Researcher: The target is a response regulator receiver protein from Anaeromyxobacter.

Its sequence is: MQTAPPPPSVLLLAHPTPASEDLFADLARREDLCLLRVATAAAANRTIDEMPVALVVTCPEVPVAAVESVLSHLERARPGTPVLAVRPRQPPEPAGWGERGVAVLRLPLLAGVLSRSIDVVLGMKRLG

The starting nanobody, numbered sequentially along the chain, is: QVQLQESGGGLVQPGGSLRLSCAASGFTFSKSYMSWVRQAPGEGREWVSSISGSGSYKFYAKSVKGRFTIARDNVKNTLYLLMDSLKSDDTAVYYCAKLSIITTDDYDSWGQGTQVTVSS

Here is the predicted structure of the unmutated complex.
Amino acid sequence: MQTAPPPPSVLLLAHPTPASEDLFADLARREDLCLLRVATAAAANRTIDEMPVALVVTCPEVPVAAVESVLSHLERARPGTPVLAVRPRQPPEPAGWGERGVAVLRLPLLAGVLSRSIDVVLGMKRLG
Amino acid sequence: QVQLQESGGGLVQPGGSLRLSCAASGFTFSKSYMSWVRQAPGEGREWVSSISGSGSYKFYAKSVKGRFTIARDNVKNTLYLLMDSLKSDDTAVYYCAKLSIITTDDYDSWGQGTQVTVSS
Repeated sequence: MQTAPPPPSVLLLAHPTPASEDLFADLARREDLCLLRVATAAAANRTIDEMPVALVVTCPEVPVAAVESVLSHLERARPGTPVLAVRPRQPPEPAGWGERGVAVLRLPLLAGVLSRSIDVVLGMKRLG
Repeated sequence: QVQLQESGGGLVQPGGSLRLSCAASGFTFSKSYMSWVRQAPGEGREWVSSISGSGSYKFYAKSVKGRFTIARDNVKNTLYLLMDSLKSDDTAVYYCAKLSIITTDDYDSWGQGTQVTVSS
């Protein structure tokens, strides 16, 4: 490999709840990602400004307004950056998130669904 | 003109330590995402570690986590790699590299490299 770039950075916007700790633990085992965790939209937006973030993942407890703040910031600062929003079944998210690059994963998640969704969004291939 | 110059390599016994330095000039160092990349004999280049411009975010390959520390001095425009508990598998040429802000998956500048040899 002539380039050997760093692994893509995945920014997890999450409060430390049992559910979000489980999601973080699953992702933290991956050697092919640089995983970051922040608790607020403001911290997420500062991180987006400071380093190349390839994907934002939002945990279910994150309110729509926080996701919207991050989406608006990404559209200004890093257009085309995808978002994976893990969400409860209700309430529905605002219309138009798909056109803005948001993929929504509904709870409950089967094992490995988040990890595979990250692979799809980032265009990563798995051998085996 | 971006210039990166590594130093601090050498021959060391297993379990030993080294500090690599990279002197940077020709760009705004304090705003640049910087990496260490190594290349062992007969191997491709392998990402080792990266650090954000402020130093607030640091990342390591699994093979070096817990043993290596990346650091930067934004006053002296110098990137460091502190290497502890060295193993024979760490033998390589170590390069300092600047990540492109445009493509973010490619480096736009490289140093000449410094040789680290871990041998009994």

Modeller: All structures and binding effects here are computed and would need confirming by experiment.

Researcher: What does the binder replacement D105R do?

Modeller: Predicted binding is improved, and this mutant becomes the parent sequence. The CDR3 aspartate only grazes target P5, and arginine also brushes target L122, while binder W47 loses its packing on target P5. Longer reach or the reversed charge may help, but such light contacts don't settle it.

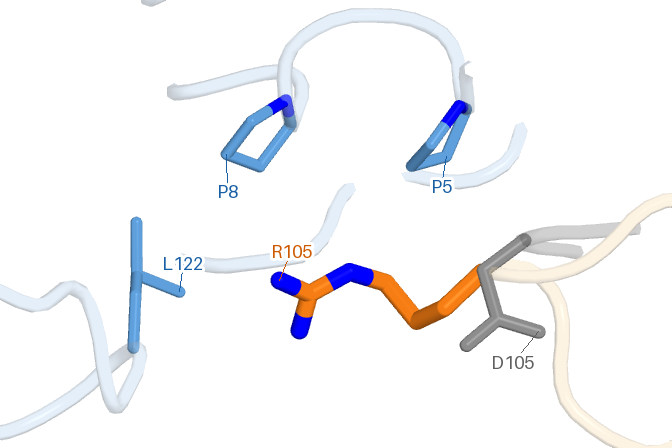
D105R is shown with the old side chain gray, the new one orange, and target P5, P8 and L122 blue. In every panel, a dashed line is a polar contact in that particular model; the text counts only contacts that most of the models share.

Researcher: What about G53A and S54E in CDR2, with D106G in CDR3?

Modeller: The combination is computed to be unfavorable. Both new CDR2 residues gain packing and backbone hydrogen bonds with target E50, but E54 puts a negative charge beside that glutamate, and binder Y33 loses target P6. Repulsion is plausible, though D106G could contribute despite having no steady contact.

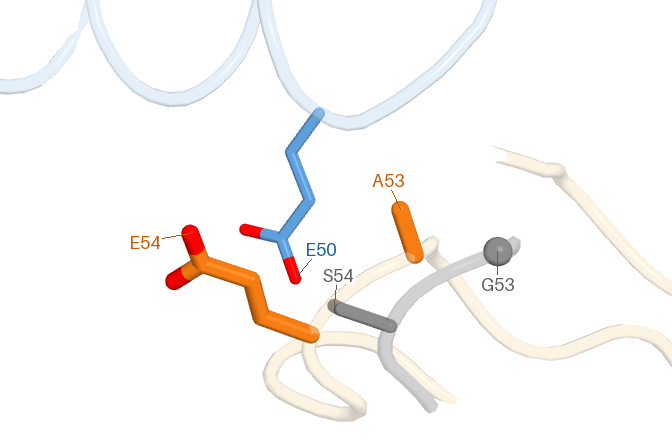
S54E and G53A are shown with target E50.

Researcher: And Y33R in CDR1 with G53E?

Modeller: Predicted binding is greatly reduced, and no reliable pose emerges. The parent's Y33 lies against target P6, M51 and P52, a nonpolar patch that probably suits a ring better than a charge. G53E also adds an acid near target E50, so either could be responsible.

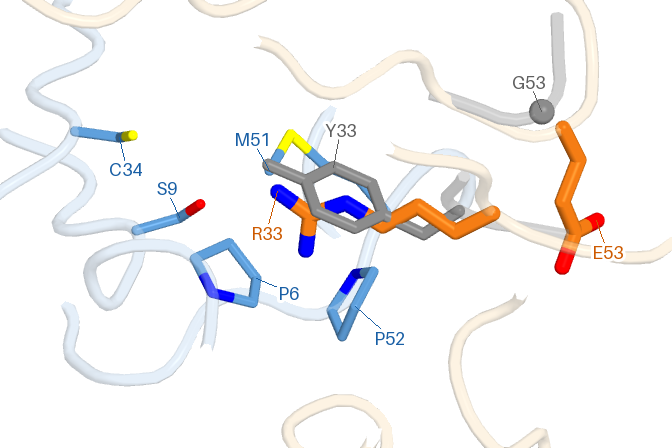
Y33R and G53E appear with target P6, S9, C34, M51 and P52.

Researcher: How do S52M, Y57H and T104M fare?

Modeller: Together they are predicted to be damaging. The methionines add packing, at 52 against target T47, E50 and M51, and at 104 against target R78. However, CDR2's Y57 covers target L36, T47, E50 and M51 and hydrogen-bonds to T47, whereas histidine keeps only L36. That loss may outweigh the gains.

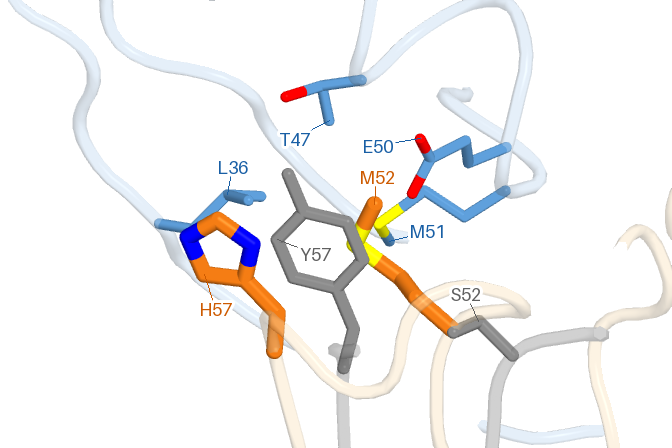
Y57H and S52M are drawn with target L36, T47, E50 and M51.

Researcher: What happens with I101P and T104K in CDR3?

Modeller: This pair is computed to be favorable and joins the parent sequence. The contacts don't explain why: position 101 has no steady contact either way, and lysine keeps threonine's packing on target P52 while approaching the like-charged target R78. Proline might stiffen the loop, but its effect isn't isolated.

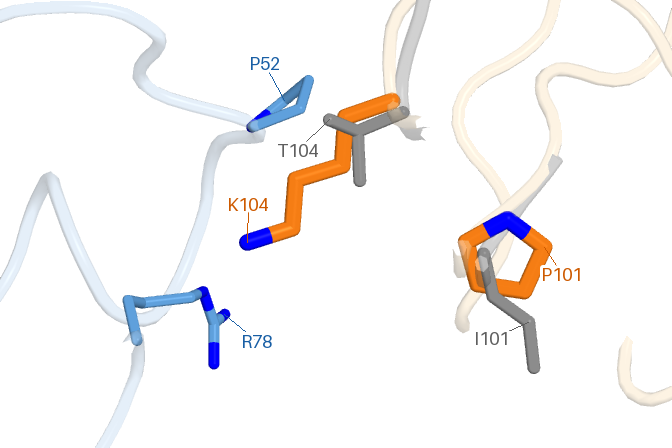
T104K and I101P are shown with target P52 and R78.

Researcher: What about S54R, L99S and K104V?

Modeller: Predicted binding is essentially unchanged, so the parent sequence stays. Serine gives up L99's packing on target P6 and P52, while V104 touches both and removes the charge near target R78. R54 packs against target E50 and retains a hydrogen bond to it, through the backbone. Gains and losses may cancel.

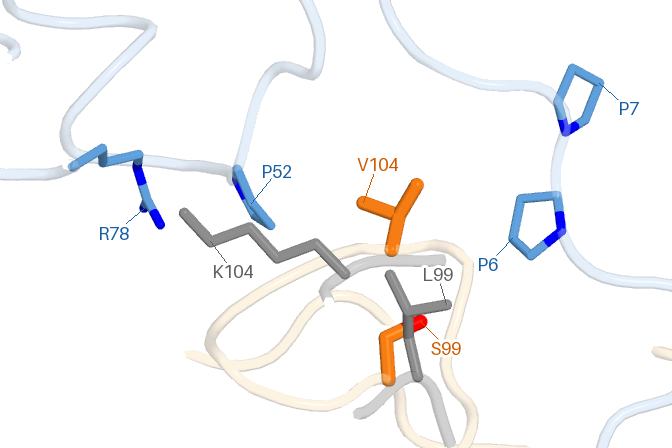
K104V and L99S appear with target P6, P7, P52 and R78.

Researcher: And S50D with K104I?

Modeller: That mutant is predicted to be severely damaging, and it cannot be placed with confidence. In the parent, CDR2's S50 grazes target P6, and K104 rests on target P52. Burying an aspartate near a proline could be costly, although the isoleucine cannot be excluded as a cause.

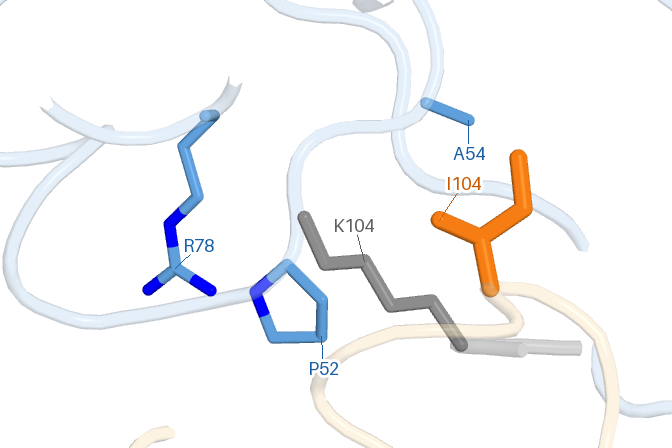
K104I is drawn with target P52, A54 and R78.

Researcher: What does S50G do alone?

Modeller: Predicted binding is reduced. The faint contact with target P6 disappears, which seems too little to explain the result. Glycine may also loosen this part of the binder.

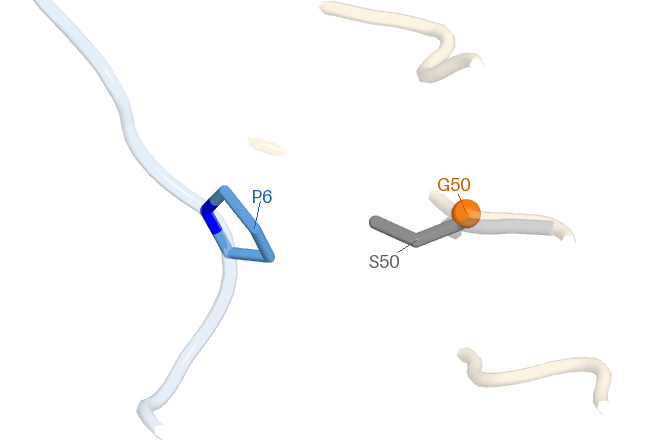
S50G is shown with target P6.

Researcher: How about S32A, L99V and R105G?

Modeller: They are predicted to be tolerated, with no clear gain, and aren't carried forward. Position 32 has no steady contact either way. V99 keeps target P6 but loses P52, as does binder K104, and G105 gives up light contacts with target A54 and L122. These contacts appear dispensable here, or are offset by K104 no longer sitting near target R78.

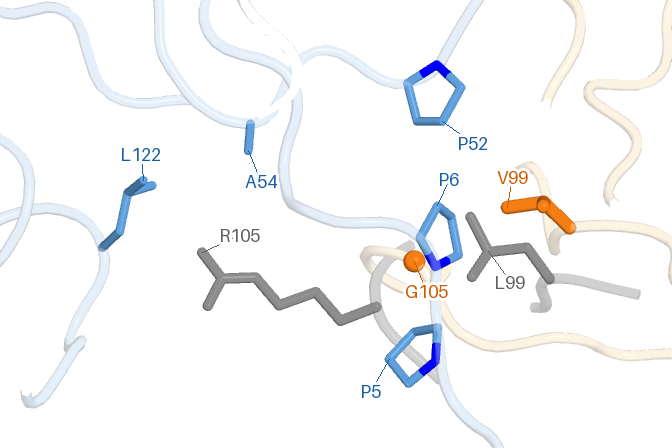
L99V and R105G appear with target P5, P6, P52, A54 and L122.

Researcher: And R105G paired with F59L?

Modeller: This pairing is computed to be unfavorable. CDR2's F59 spans target C34, L36 and M51, but leucine misses L36, and binder Y57 loses it too. Since R105G is tolerated in the previous combination, the missing ring is the likelier cause.

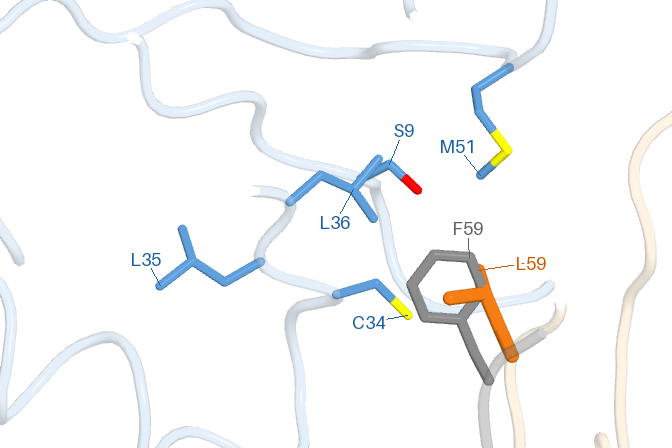
F59L is drawn with target S9, C34, L35, L36 and M51.

Researcher: What comes of S35I, S56N and K104T?

Modeller: They are predicted to be advantageous, and all three enter the parent sequence. In CDR1, isoleucine packs against target P6, which serine only brushes. In CDR2, N56 adds a hydrogen bond to target E50. The restored T104 keeps target P52 without a positive charge beside target R78. Each could help, and binder R45 also gains target T3, although binder Y33 and W47 lose target P6 and binder Y107 loses its hydrogen bond to target A4.

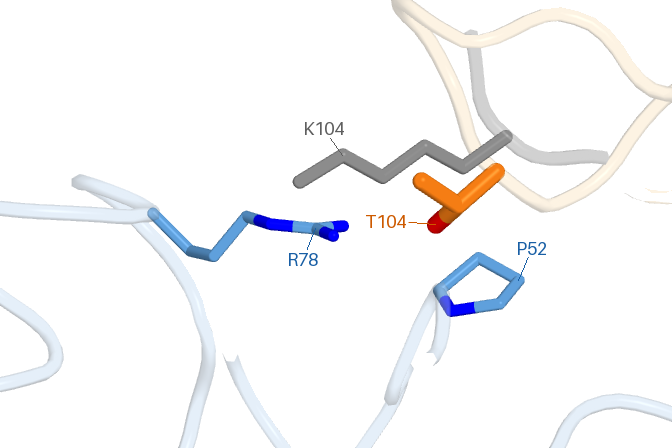
K104T is shown with target P52 and R78.

Researcher: What does R105N do in that background?

Modeller: Predicted binding is sharply reduced, with no dependable pose. In this parent, R105 packs against target L122 and hydrogen-bonds to its backbone, and asparagine is probably too short to do so. The earlier tolerance of glycine comes from a parent lacking that bond.

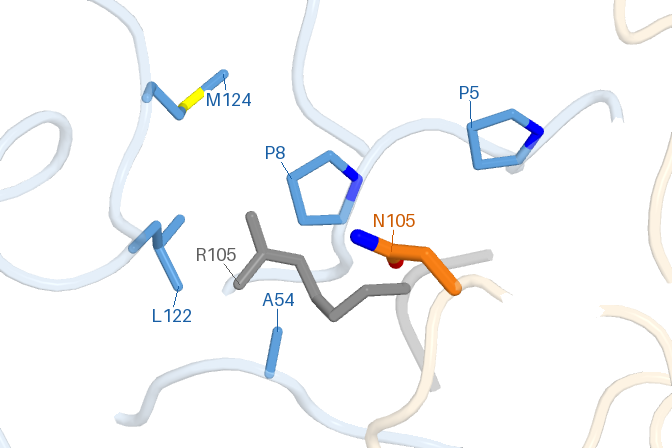
R105N appears with target P5, P8, A54, L122 and M124.

Researcher: And Y57F, I102G and R105G together?

Modeller: They are computed to be highly unfavorable, and the pose shifts. Phenylalanine lacks the hydroxyl for bonding to target T47 and loses target E50, while G105 loses target L122. Position 102 has no steady contact, but two new glycines may make CDR3 too flexible. Their separate effects are unknown.

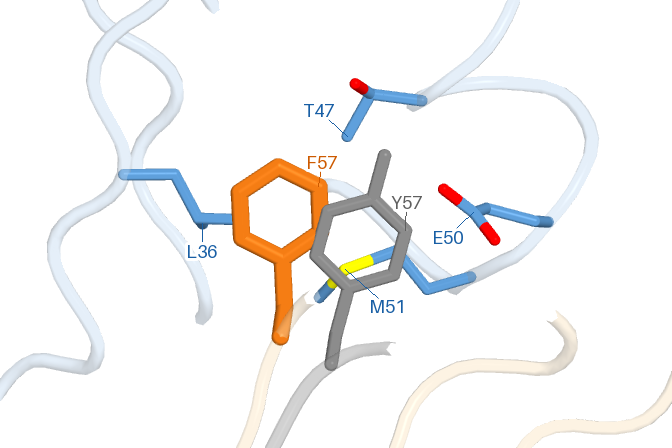
Y57F is drawn with target L36, T47, E50 and M51.

Researcher: What about Y33L with Y107F?

Modeller: The pair is predicted to be very damaging, leaving the pose uncertain. The parent's Y33 covers target M51 and P52, and CDR3's Y107 lies along target T3, P5 and P6. Losing the ring at 33, the hydroxyl at 107, or both could account for it.

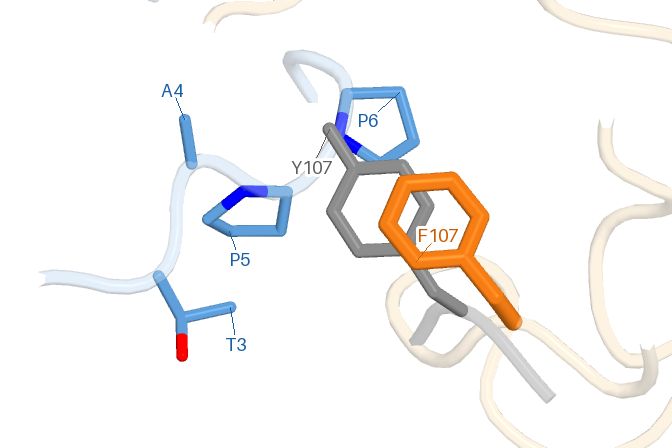
Y107F is shown with target T3, A4, P5 and P6.

Researcher: How do N56T and Y57L fare?

Modeller: Predicted binding is strongly reduced. T56 still hydrogen-bonds to target E50, and binder S52 gains a bond there too. Leucine keeps target L36 and M51 but loses T47 and E50, which points toward the missing tyrosine without isolating it.

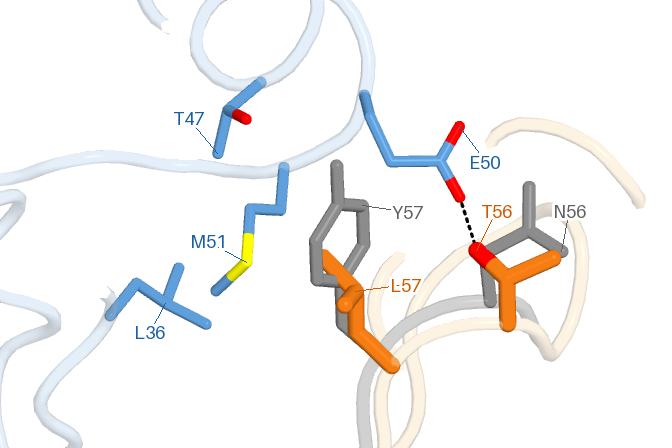
Y57L and N56T appear with target L36, T47, E50 and M51.

Researcher: What does D106V do?

Modeller: It is computed to be very unfavorable. Aspartate only skims target P6 and valine has no steady contact, so the interface offers little explanation. The aspartate may support the shape of CDR3.

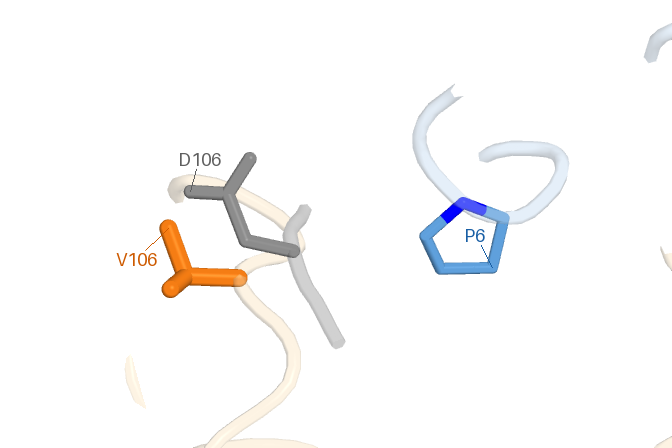
D106V is drawn with target P6.

Researcher: And Y33R with Y57F?

Modeller: This mutant is predicted to be severely damaging and yields no trustworthy pose. It puts a charge where Y33 meets target M51 and P52, and removes the hydroxyl that bonds to target T47. Both replacements occur in other poorly faring mutants, but neither appears alone.

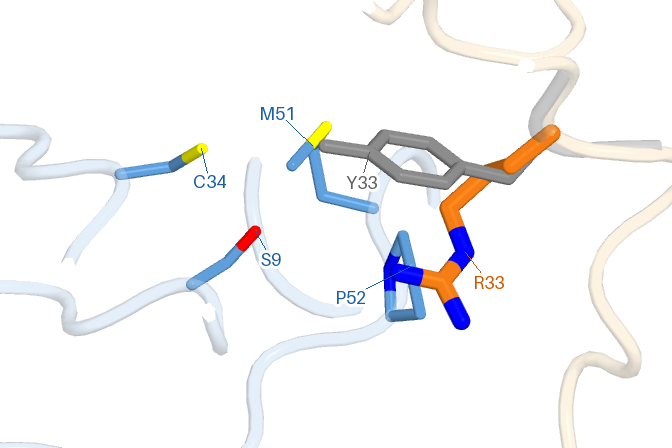
Y33R, laid onto the parent's pose, is shown with target S9, C34, M51 and P52.

Researcher: What about D106G by itself?

Modeller: Predicted binding is greatly reduced, although glycine grazes target P6 just as aspartate does. With both valine and glycine faring badly, a structural role for D106 seems more likely than a direct contact.

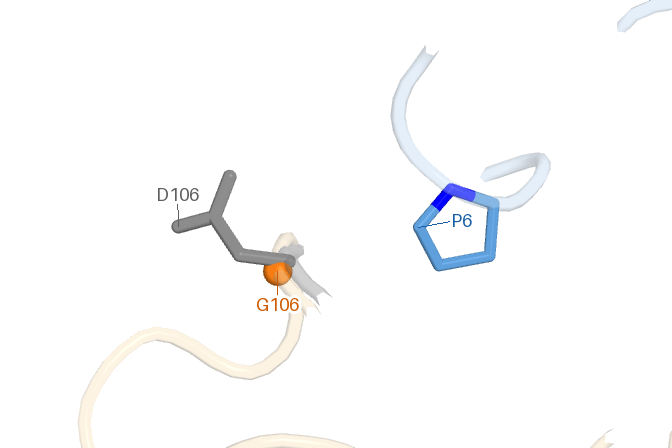
D106G appears with target P6.

Researcher: Which design is best overall?

Modeller: It is the parent sequence carrying S35I, S56N, I101P and D105R, with position 104 back at threonine. Its predicted binding is greatly improved over the start, and its interface is modelled with confidence.

Its sequence is: QVQLQESGGGLVQPGGSLRLSCAASGFTFSKSYMIWVRQAPGEGREWVSSISGSGNYKFYAKSVKGRFTIARDNVKNTLYLLMDSLKSDDTAVYYCAKLSPITTRDYDSWGQGTQVTVSS

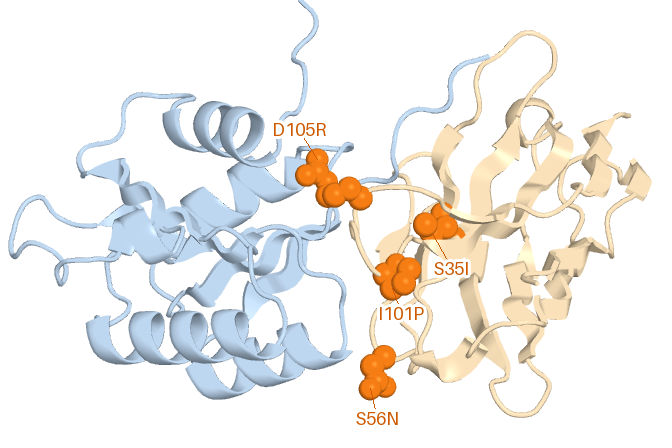
The final complex shows the target in pale blue and the binder in pale orange, with side chains that differ from the start as orange spheres.

Researcher: What does this target want from a binder?

Modeller: The predictions favor aromatic cover of its largely nonpolar surface: binder Y33 on target M51 and P52, F59 on target C34, L36 and M51, and Y57 alongside, hydrogen-bonding to target T47. The target's proline-rich N-terminal stretch is met by binder I35, W47, L99, Y107 and W110, with some latitude at 99.

Around that packing, they favor a neutral hydrogen-bond partner at 56 for target E50 and a long arginine at 105 reaching target L122's backbone. Binder K62 keeps a salt bridge to target E31, though no mutant tests it. The predictions also support keeping binder S50 and D106 despite their slight contacts. They argue against replacing the aromatics at 33, 57 and 59, or adding acids near target E50 or P6, although those warnings rest on combined replacements.